Sequence changes in a minibinder against the sulfurtransferase TusA

The target was TusA from Alphaproteobacteria, a small sulfur-carrier protein. The modelled site consisted of two neighboring helical stretches and the loops leading into them. Every structure and effect described here came from computational prediction rather than measurement.

Target sequence: MNPVRYDLRGLKCPLPVMKTRRKLAAMTSGTLVLVDTSDPMAVIDMPHFCNEDGHELVATEKTEDGHRFLIRKR

Starting binder, 87 residues: SDDEVEELAKLLKMAEDNQKWVEELRRKVNNGGADDTDDDDEEEIEDFAEVPDEVVAFARKRYRSILRKYRRAARRAGGDDDEDEDD

Structure prediction before any mutation:
Amino acid sequence: MNPVRYDLRGLKCPLPVMKTRRKLAAMTSGTLVLVDTSDPMAVIDMPHFCNEDGHELVATEKTEDGHRFLIRKR
Amino acid sequence: SDDEVEELAKLLKMAEDNQKWVEELRRKVNNGGADDTDDDDEEEIEDFAEVPDEVVAFARKRYRSILRKYRRAARRAGGDDDEDEDD
Repeated sequence: MNPVRYDLRGLKCPLPVMKTRRKLAAMTSGTLVLVDTSDPMAVIDMPHFCNEDGHELVATEKTEDGHRFLIRKR
Repeated sequence: SDDEVEELAKLLKMAEDNQKWVEELRRKVNNGGADDTDDDDEEEIEDFAEVPDEVVAFARKRYRSILRKYRRAARRAGGDDDEDEDD
């Protein structure tokens, strides 16, 4: 599948969550988004965001600069 | 244990700094009169009309959650929970 890529490296929380939330709101259920982050707080924020908004955190990967999150919109 | 405490202390500091930043960001964006000279012009802020209350609450809950885990880990690393009677 083609996840929508969303590069949010360089942004401090809460911007990665806010931007991801807005991005997902514009998509249909079942869509995959691959979000790149570099803020260490995103490791905490993104799982919490997914859980709170009901999205599925499919995978978390470490990257050279931070972390990458594969999220499925519910 | 020692590693867990150190990791949580690092996260706690970042969460504290971030909570302050989030609250300030909310004032800047929601009031429309934010006084942050460099960050006022960021395109990232321009994407949003406001910072929702739930985002601010999220940052506060995150801080509290980390604080709780940190205190618990510190108790395990330093022995049983003693009263933190700071003396």

The site combined nonpolar target residues, including Pro14, Met18, Met41, Ile44 and Phe49, with charged ones, including Lys19, Arg21, Arg22 and Asp45. In the starting design, binder helix 1 lay against the target's Cys13 loop, helix 2 faced target Lys19 and Arg22, and helix 3 ran from target Arg21 toward Ile44. Each mutant was made from and compared with the baseline, the best design up to that point.

1. Predicted binding of the target after K13E remained comparable. Position 13 in binder helix 1 made no lasting target contact as either lysine or glutamate, which probably explains why reversing its charge mattered little. The change was not kept.

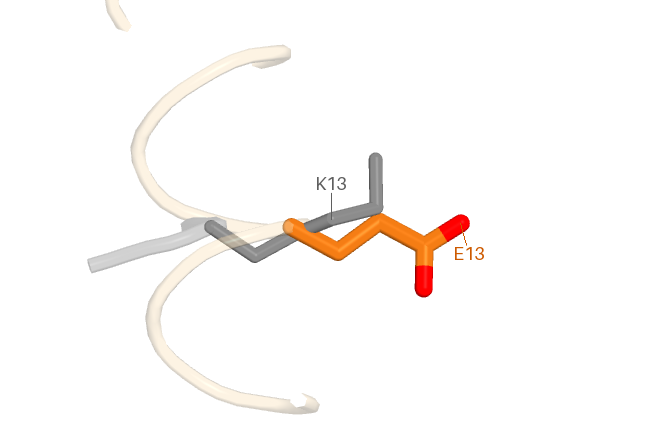
K13E, with no target residue near enough to draw; close-ups show the old side chain in gray, the new one in orange and target residues in blue. Here and below, any dashes link polar atoms that lie close in one sampled model; a bond that most other predictions lack is treated as absent in the text.

2. When S65L was introduced, the prediction was tighter binding. Neither serine nor leucine at this helix 3 position touched the target consistently. Elsewhere, binder Ala15 gained contact with target Met41 and binder Trp21 formed a hydrogen bond to the backbone of target Cys13, while binder Glu54 lost its packing against target Arg21 but kept the salt bridge. Leucine favors helices more than serine does, so the benefit may have been indirect. This mutant became the baseline.

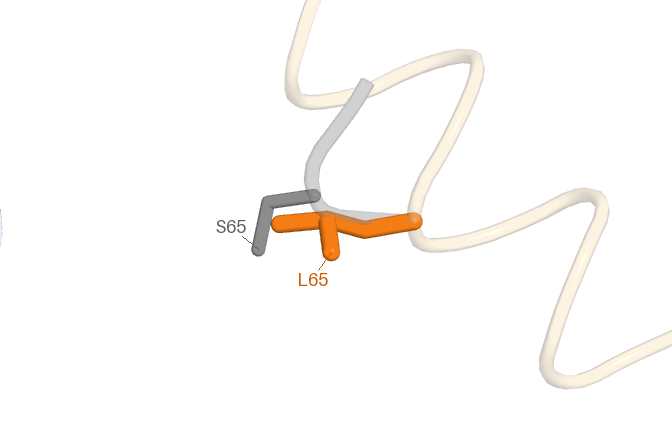
S65L, with no target residue close enough to be shown.

3. Computed binding strength for the F58E mutant was far lower than for the baseline. Phe58 in binder helix 3 had rested against target Ile44, Asp45, His48 and Phe49, and the mutant could not be placed reliably on the target. Glutamate probably cost the packing of the aromatic ring while also bringing a negative charge beside target Asp45. Binder Phe58 was retained.

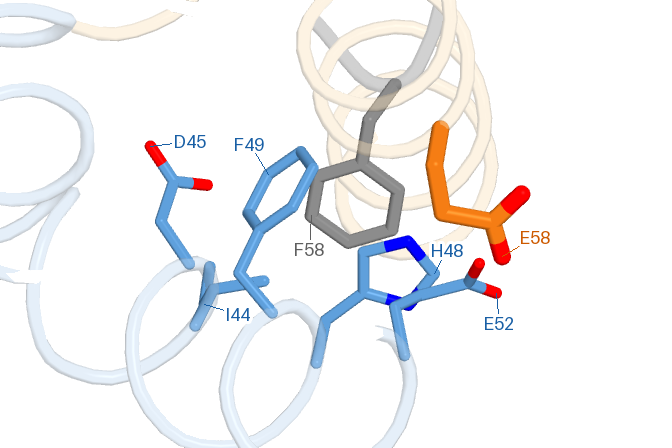
F58E overlaid on the baseline pose, with target Ile44, Asp45, His48, Phe49 and Glu52.

4. Modelled binding after E54V deteriorated sharply. Glu54 in binder helix 3 had formed a salt bridge with target Arg21, and no dependable complex emerged with valine. Valine cannot pair with arginine and is less suited to a helix, and either property could have contributed. The change was discarded.

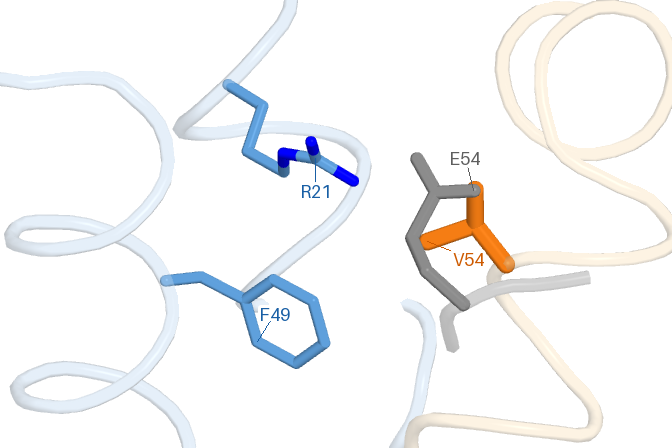
E54V overlaid on the baseline pose, with target Arg21 and Phe49.

5. With D41E/F48A/R62E/I66L introduced, much looser binding was predicted. In binder helix 2, Asp41 had only grazed target Lys12 and Leu15, whereas binder Phe48 had covered target Met18, Lys19 and Arg22. In helix 3, binder Arg62 had paired with target Asp45, and binder Ile66 had touched target Ile44. The mutant's placement was uncertain. Removing the ring and setting glutamate opposite an aspartate were both plausible causes, but neither was isolated. The baseline stood.

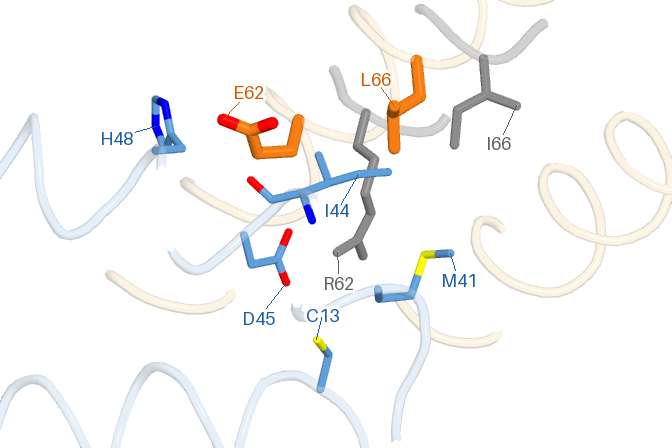
R62E and I66L overlaid on the baseline pose, near target Met41, Ile44, Asp45 and His48.

6. Predicted binding strength for the A15V/V22L/F58T/R62D mutant fell far below the baseline. Binder Ala15 and Val22 in helix 1 had met target Met41 and Pro14, respectively, and larger side chains may have crowded these spots. In helix 3, threonine removed the ring of binder Phe58, and aspartate at position 62 would have faced the like charge of target Asp45. With no reliable structure for the mutant, these remained inferences. None of the changes was kept.

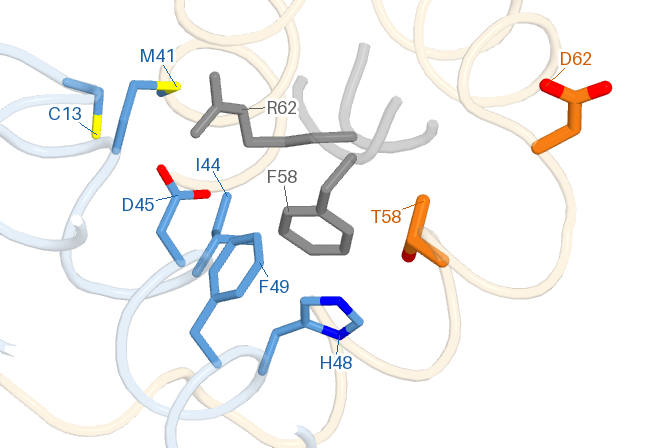
F58T and R62D overlaid on the baseline pose, near target Met41, Ile44, Asp45, His48 and Phe49.

7. Computed binding after E44D/D47S/F48M/E54Q deteriorated greatly. Binder Glu44 and Glu54 had formed salt bridges with target Lys19 and Arg21, respectively, and binder Asp47 had a backbone hydrogen bond with target Arg22. Though individually mild, the changes together shortened one acid, neutralized others and replaced the ring of binder Phe48 with a flexible chain. This may have weakened the match to a basic stretch of the target. The mutant had no well-defined position and was dropped.

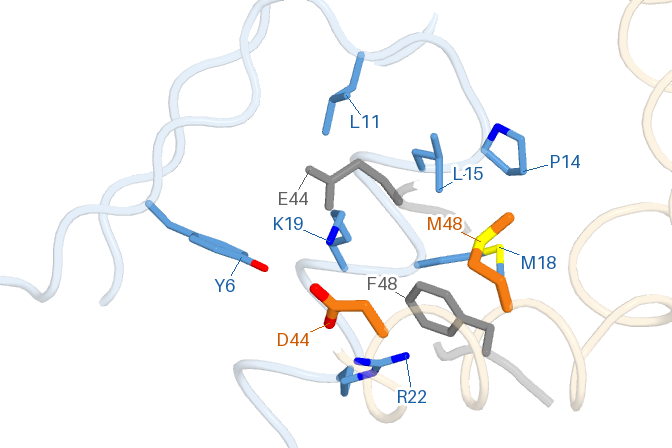
F48M and E44D overlaid on the baseline pose, near target Leu11, Leu15, Met18, Lys19 and Arg22.

8. Introducing V51W gave much looser predicted binding. Binder Val51, in the loop between helices 2 and 3, had sat against target Met18. Tryptophan is also nonpolar but far bulkier, and probably did not fit the space, although the mutant complex was too uncertain to confirm a clash. Valine was retained.

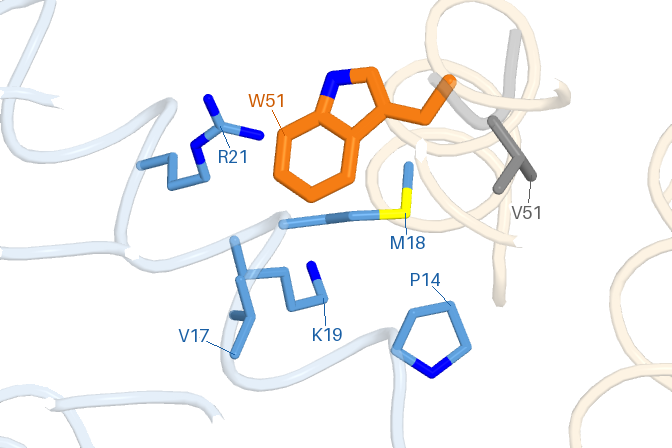
V51W overlaid on the baseline pose, with target Pro14, Val17, Met18, Lys19 and Arg21.

9. Modelled binding strength for the A15I/N18D/I45T/R62L mutant was far lower than for the baseline. Binder Ala15 and Asn18 had both touched target Met41, and the asparagine had hydrogen-bonded to the backbone of target Cys13. Binder Ile45 had lain against target Leu15 and Met18. The changes added bulk at position 15, removed a hydrogen-bond donor at 18, made 45 more polar and left 62 unable to pair with target Asp45. Any of these might explain why no credible complex resulted. The baseline was unchanged.

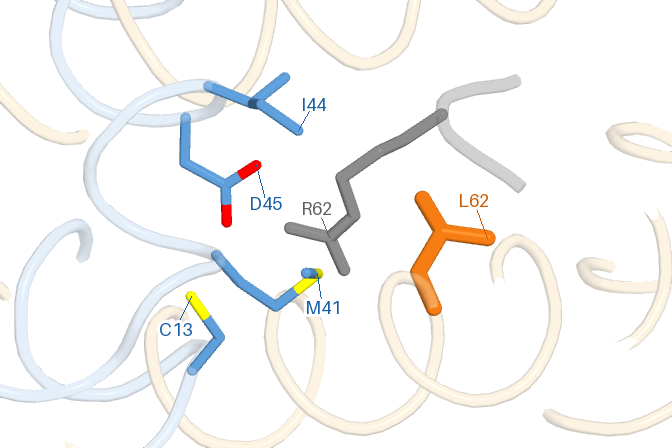
R62L overlaid on the baseline pose, with target Cys13, Met41, Ile44 and Asp45.

10. Predicted binding after L25W/E54P/F58M deteriorated severely. Binder Leu25 in helix 1 had contacted target Pro14, where tryptophan would need more room. Proline removed the charge that had paired with target Arg21 and may have disturbed helix 3, while methionine lacked the flat face of binder Phe58. The mutant could not be positioned with confidence, and the effects could not be separated. It was set aside.

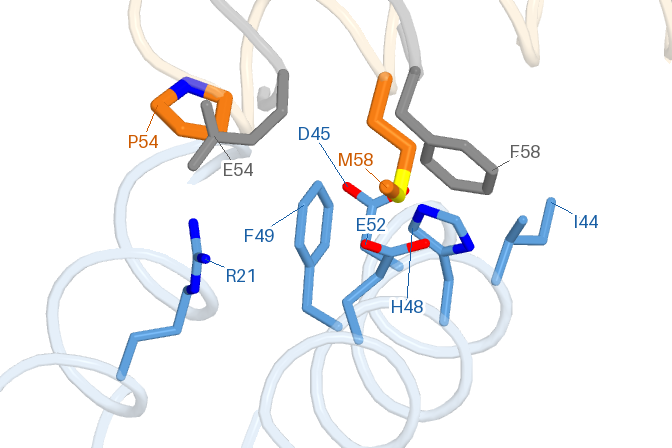
F58M and E54P overlaid on the baseline pose, near target Arg21, Asp45, His48 and Phe49.

11. When D41E/E44L/D47F/F48L was introduced, the expected result was much looser binding. All of these changes lay in binder helix 2. They lengthened the peripheral binder Asp41, removed the salt bridge to target Lys19, put a ring in place of the aspartate near target Arg22, and shrank the side chain covering target Met18. No trustworthy arrangement was found, so lost charge pairing and altered shape both remained possible causes. The mutant was not carried forward.

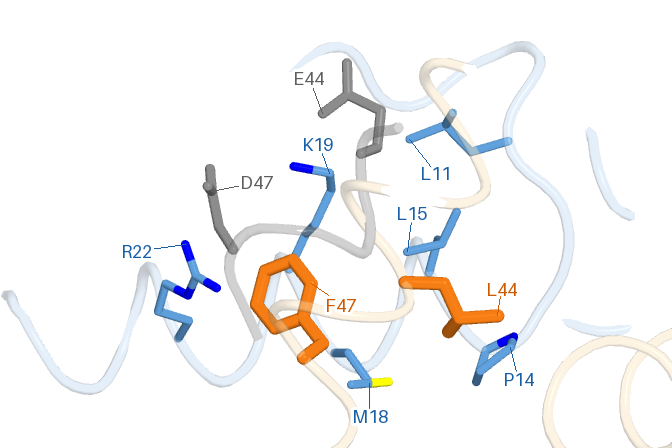
E44L and D47F overlaid on the baseline pose, near target Pro14, Leu15, Met18, Lys19 and Arg22.

12. Computed binding strength for the E54R mutant was far below that of the baseline. The change turned the acidic partner of target Arg21 into a like charge, and the complex became poorly defined. Repulsion may have contributed, but uncharged valine had also fared badly here, so loss of the glutamate itself was the simpler inference. Binder Glu54 stayed.

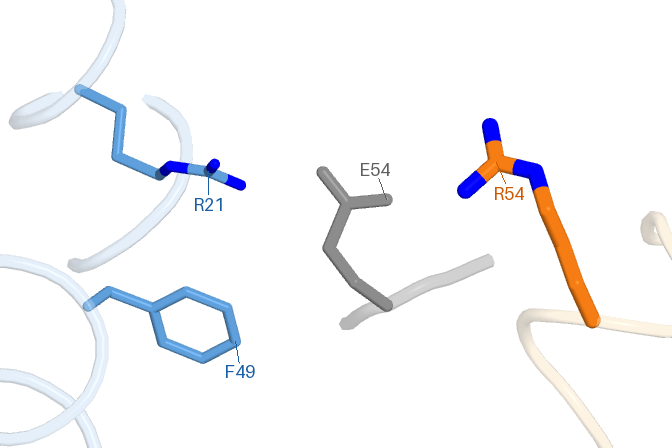
E54R overlaid on the baseline pose, with target Arg21 and Phe49.

13. Modelled binding after E44L/D47F/K61D/I66T improved. The binder shifted on the target. Binder Leu44 contacted target Pro14 and Leu15 in place of the old salt bridge, and binder Phe47 spread across target Leu15, Met18, Lys19 and Arg22. In helix 3, binder Asp61 brushed target His48, where lysine had made no lasting contact, and binder Thr66 kept only a light touch on target Met41 and Ile44. Binder Leu11 gained contact with target Val43 and Ile44, while binder Trp21 lost its hydrogen bond and binder Leu25 left target Pro14. Nonpolar coverage around target Leu15 plausibly helped. However, E44L/D47F had also appeared in mutant 11, so its effect evidently depended on the accompanying changes, perhaps on leaving binder Phe48 intact. All four changes entered the baseline.

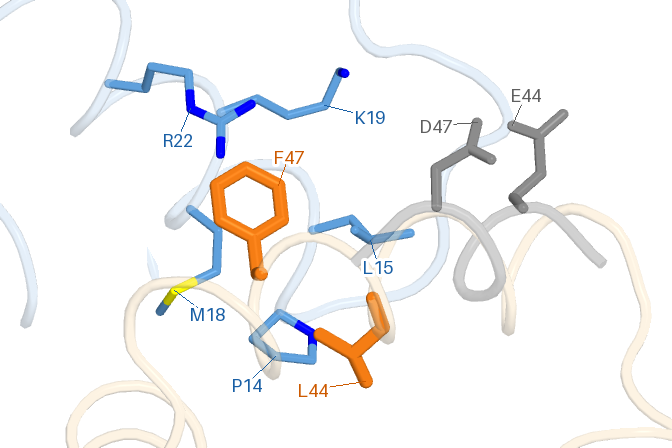
D47F and E44L, with the previous binder overlaid on the new pose, beside target Pro14, Leu15, Met18, Lys19 and Arg22.

14. Introducing R62S led to tighter predicted binding. Binder Arg62 had lain against target Met41 and formed a salt bridge with target Asp45, and serine instead hydrogen-bonded to that aspartate. Binder Trp21 gained contact with target Pro14 and Leu15, binder Glu46 paired with target Arg22, and binder Leu11 left target Val43. A small polar residue may have let the shifted binder settle while still satisfying the aspartate. The earlier acidic and leucine replacements offered no comparable donor, though none had been tested alone. R62S was kept.

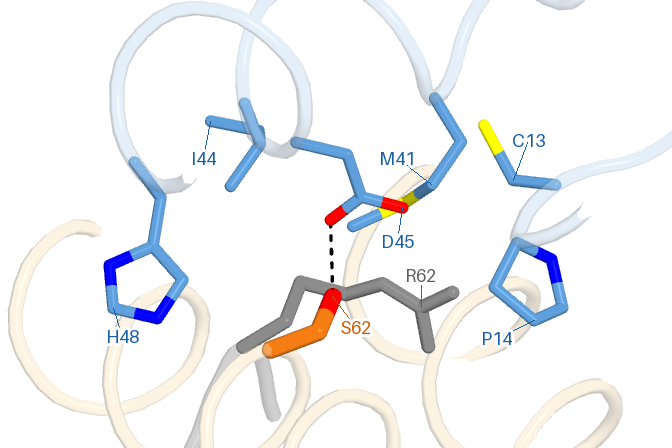
R62S with target Cys13, Pro14, Met41, Ile44, Asp45 and His48.

15. Predicted binding strength for the E85N mutant seemed level with the baseline. Position 85 lay in the binder's acidic C-terminal tail, and neither residue engaged the target consistently. The change was not adopted.

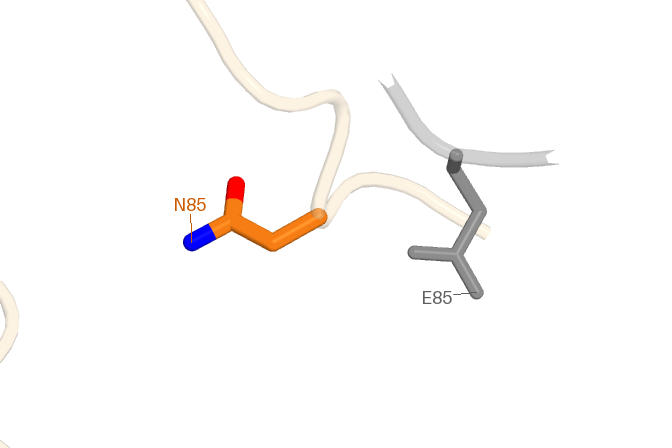
E85N, with the previous binder overlaid on the new pose and no target residue near enough to draw.

16. Computed binding after N18A/E43M/V56L/D61G deteriorated markedly. Alanine removed the amide of binder Asn18, which had hydrogen-bonded to the backbone of target Cys13. Methionine removed the charge of binder Glu43, which by now touched target Leu15 and paired with target Lys19. Binder Val56 had no regular target contact. Binder Asp61 had met target His48 close to the like charge of target Glu52, and glycine would relieve that repulsion but could loosen helix 3. The mutant's position was unresolved, and no single cause could be assigned. The baseline stood.

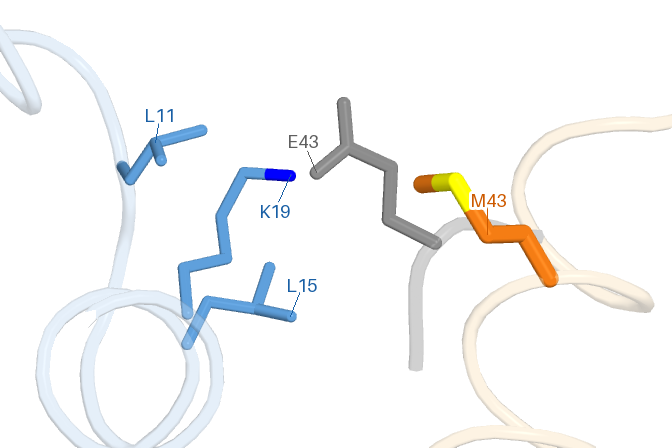
E43M overlaid on the baseline pose, with target Leu11, Leu15 and Lys19.

17. With D40N introduced, tighter binding was predicted. Asp40 in binder helix 2 had only skimmed target Leu15. Asparagine hydrogen-bonded to the backbone of target Gly10 and Lys12 and nestled against target Leu11, Lys12 and Leu15, although binder Trp21 lost contact with target Pro14. An amide can donate hydrogen bonds to backbone carbonyls, which a carboxylate of similar size cannot, and this probably accounted for the gain. The mutant became the baseline.

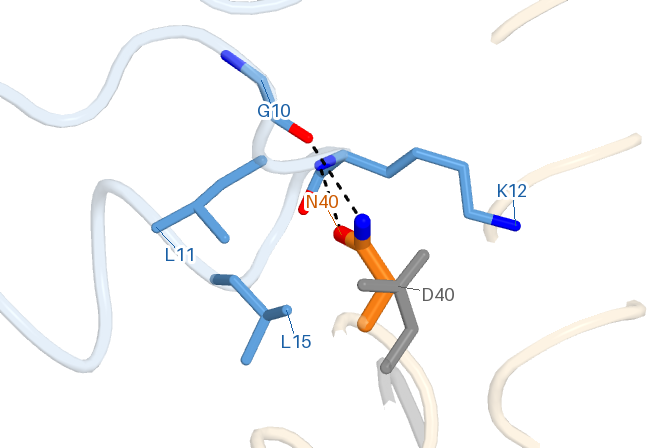
D40N with target Gly10, Leu11, Lys12 and Leu15.

18. Modelled binding strength for the E54V mutant, made on this newer baseline, was far lower. Binder Glu54 now made only glancing contact with target Arg21, and valine lay against target Met18 instead. Binder Leu44 gained contact with target Pro14, but binder Asn18 lost its hydrogen bond to target Cys13, and binder Asn40 lost its bond to target Gly10 and its contact with target Leu11. A broken salt bridge could not explain this result. The glutamate may instead have helped to align the binder as a whole, and it was retained.

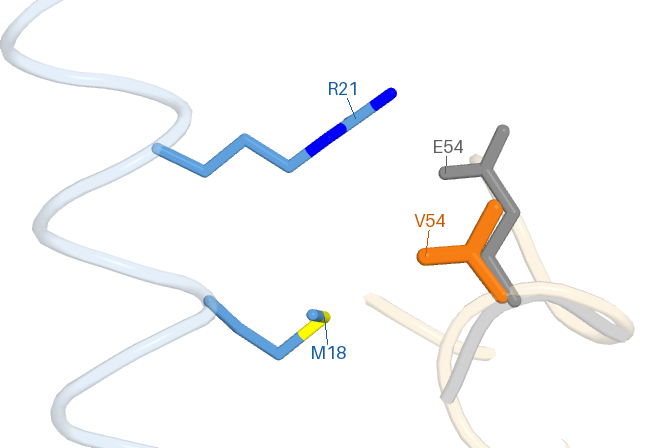
E54V with target Met18 and Arg21.

19. Predicted binding after A34L/A74I/D81P improved. Binder position 34 lay in the loop after helix 1, position 74 in helix 3 and position 81 in the tail. None had a persistent target contact before or after, so the contacts did not explain the gain. All three changes were kept.

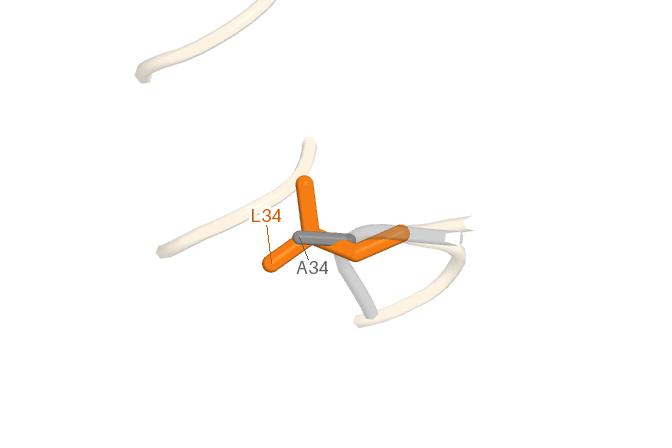
A34L, with no target residue close enough to be shown.

The best design was mutant 19, which carried A34L/D40N/E44L/D47F/K61D/R62S/S65L/I66T/A74I/D81P. It was predicted to bind far better than the starting design, and its interface was modelled with confidence.

Final sequence: SDDEVEELAKLLKMAEDNQKWVEELRRKVNNGGLDDTDDNDEELIEFFAEVPDEVVAFARDSYRLTLRKYRRAIRRAGGDPDEDEDD

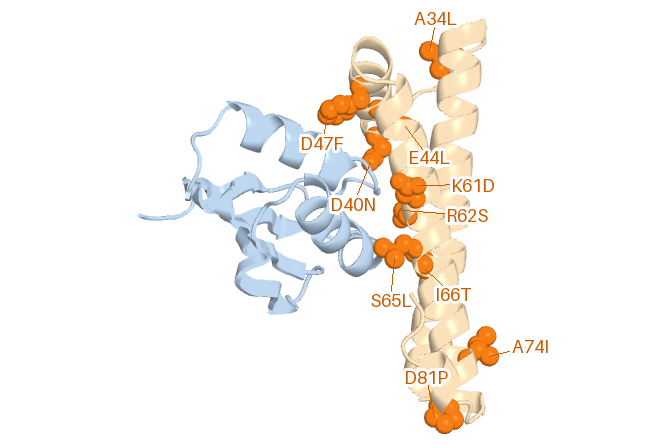
The final complex, with the target in pale blue, the binder in pale orange and side chains that differ from the start as orange spheres.

The predictions favored a binder that covered the target's nonpolar surface with aromatic and aliphatic side chains. Binder Phe58 lay against target Pro14, Val17, Met18, Asp45, His48 and Phe49, and binder Phe47 covered target Leu15, Met18, Lys19 and Arg22. Binder Trp21, Val22, Leu44 and Val55 added packing around target Pro14, Leu15 and Met18, while binder Leu11, Met14, Ala15 and Leu65 covered the patch formed by target Pro40, Met41 and Ile44.

Among polar residues, the predictions favored neutral hydrogen-bond donors: binder Asn18 and Asn40 toward the target backbone from Gly10 to Cys13, and, in the shifted pose, binder Ser62 toward target Asp45. Binder Glu43 and Glu50 supplied acidic partners for target Lys19 and Arg22. Glutamate was preferred at binder position 54 even when its direct contact was slight.

The clearest changes to avoid in the binder were an acid at position 58, a residue as bulky as tryptophan at 51, and replacement of Glu54. Mutants that lost binder Asn18 or Phe48 also fared badly in the predictions, but always alongside other changes, so the case for keeping those residues was less certain.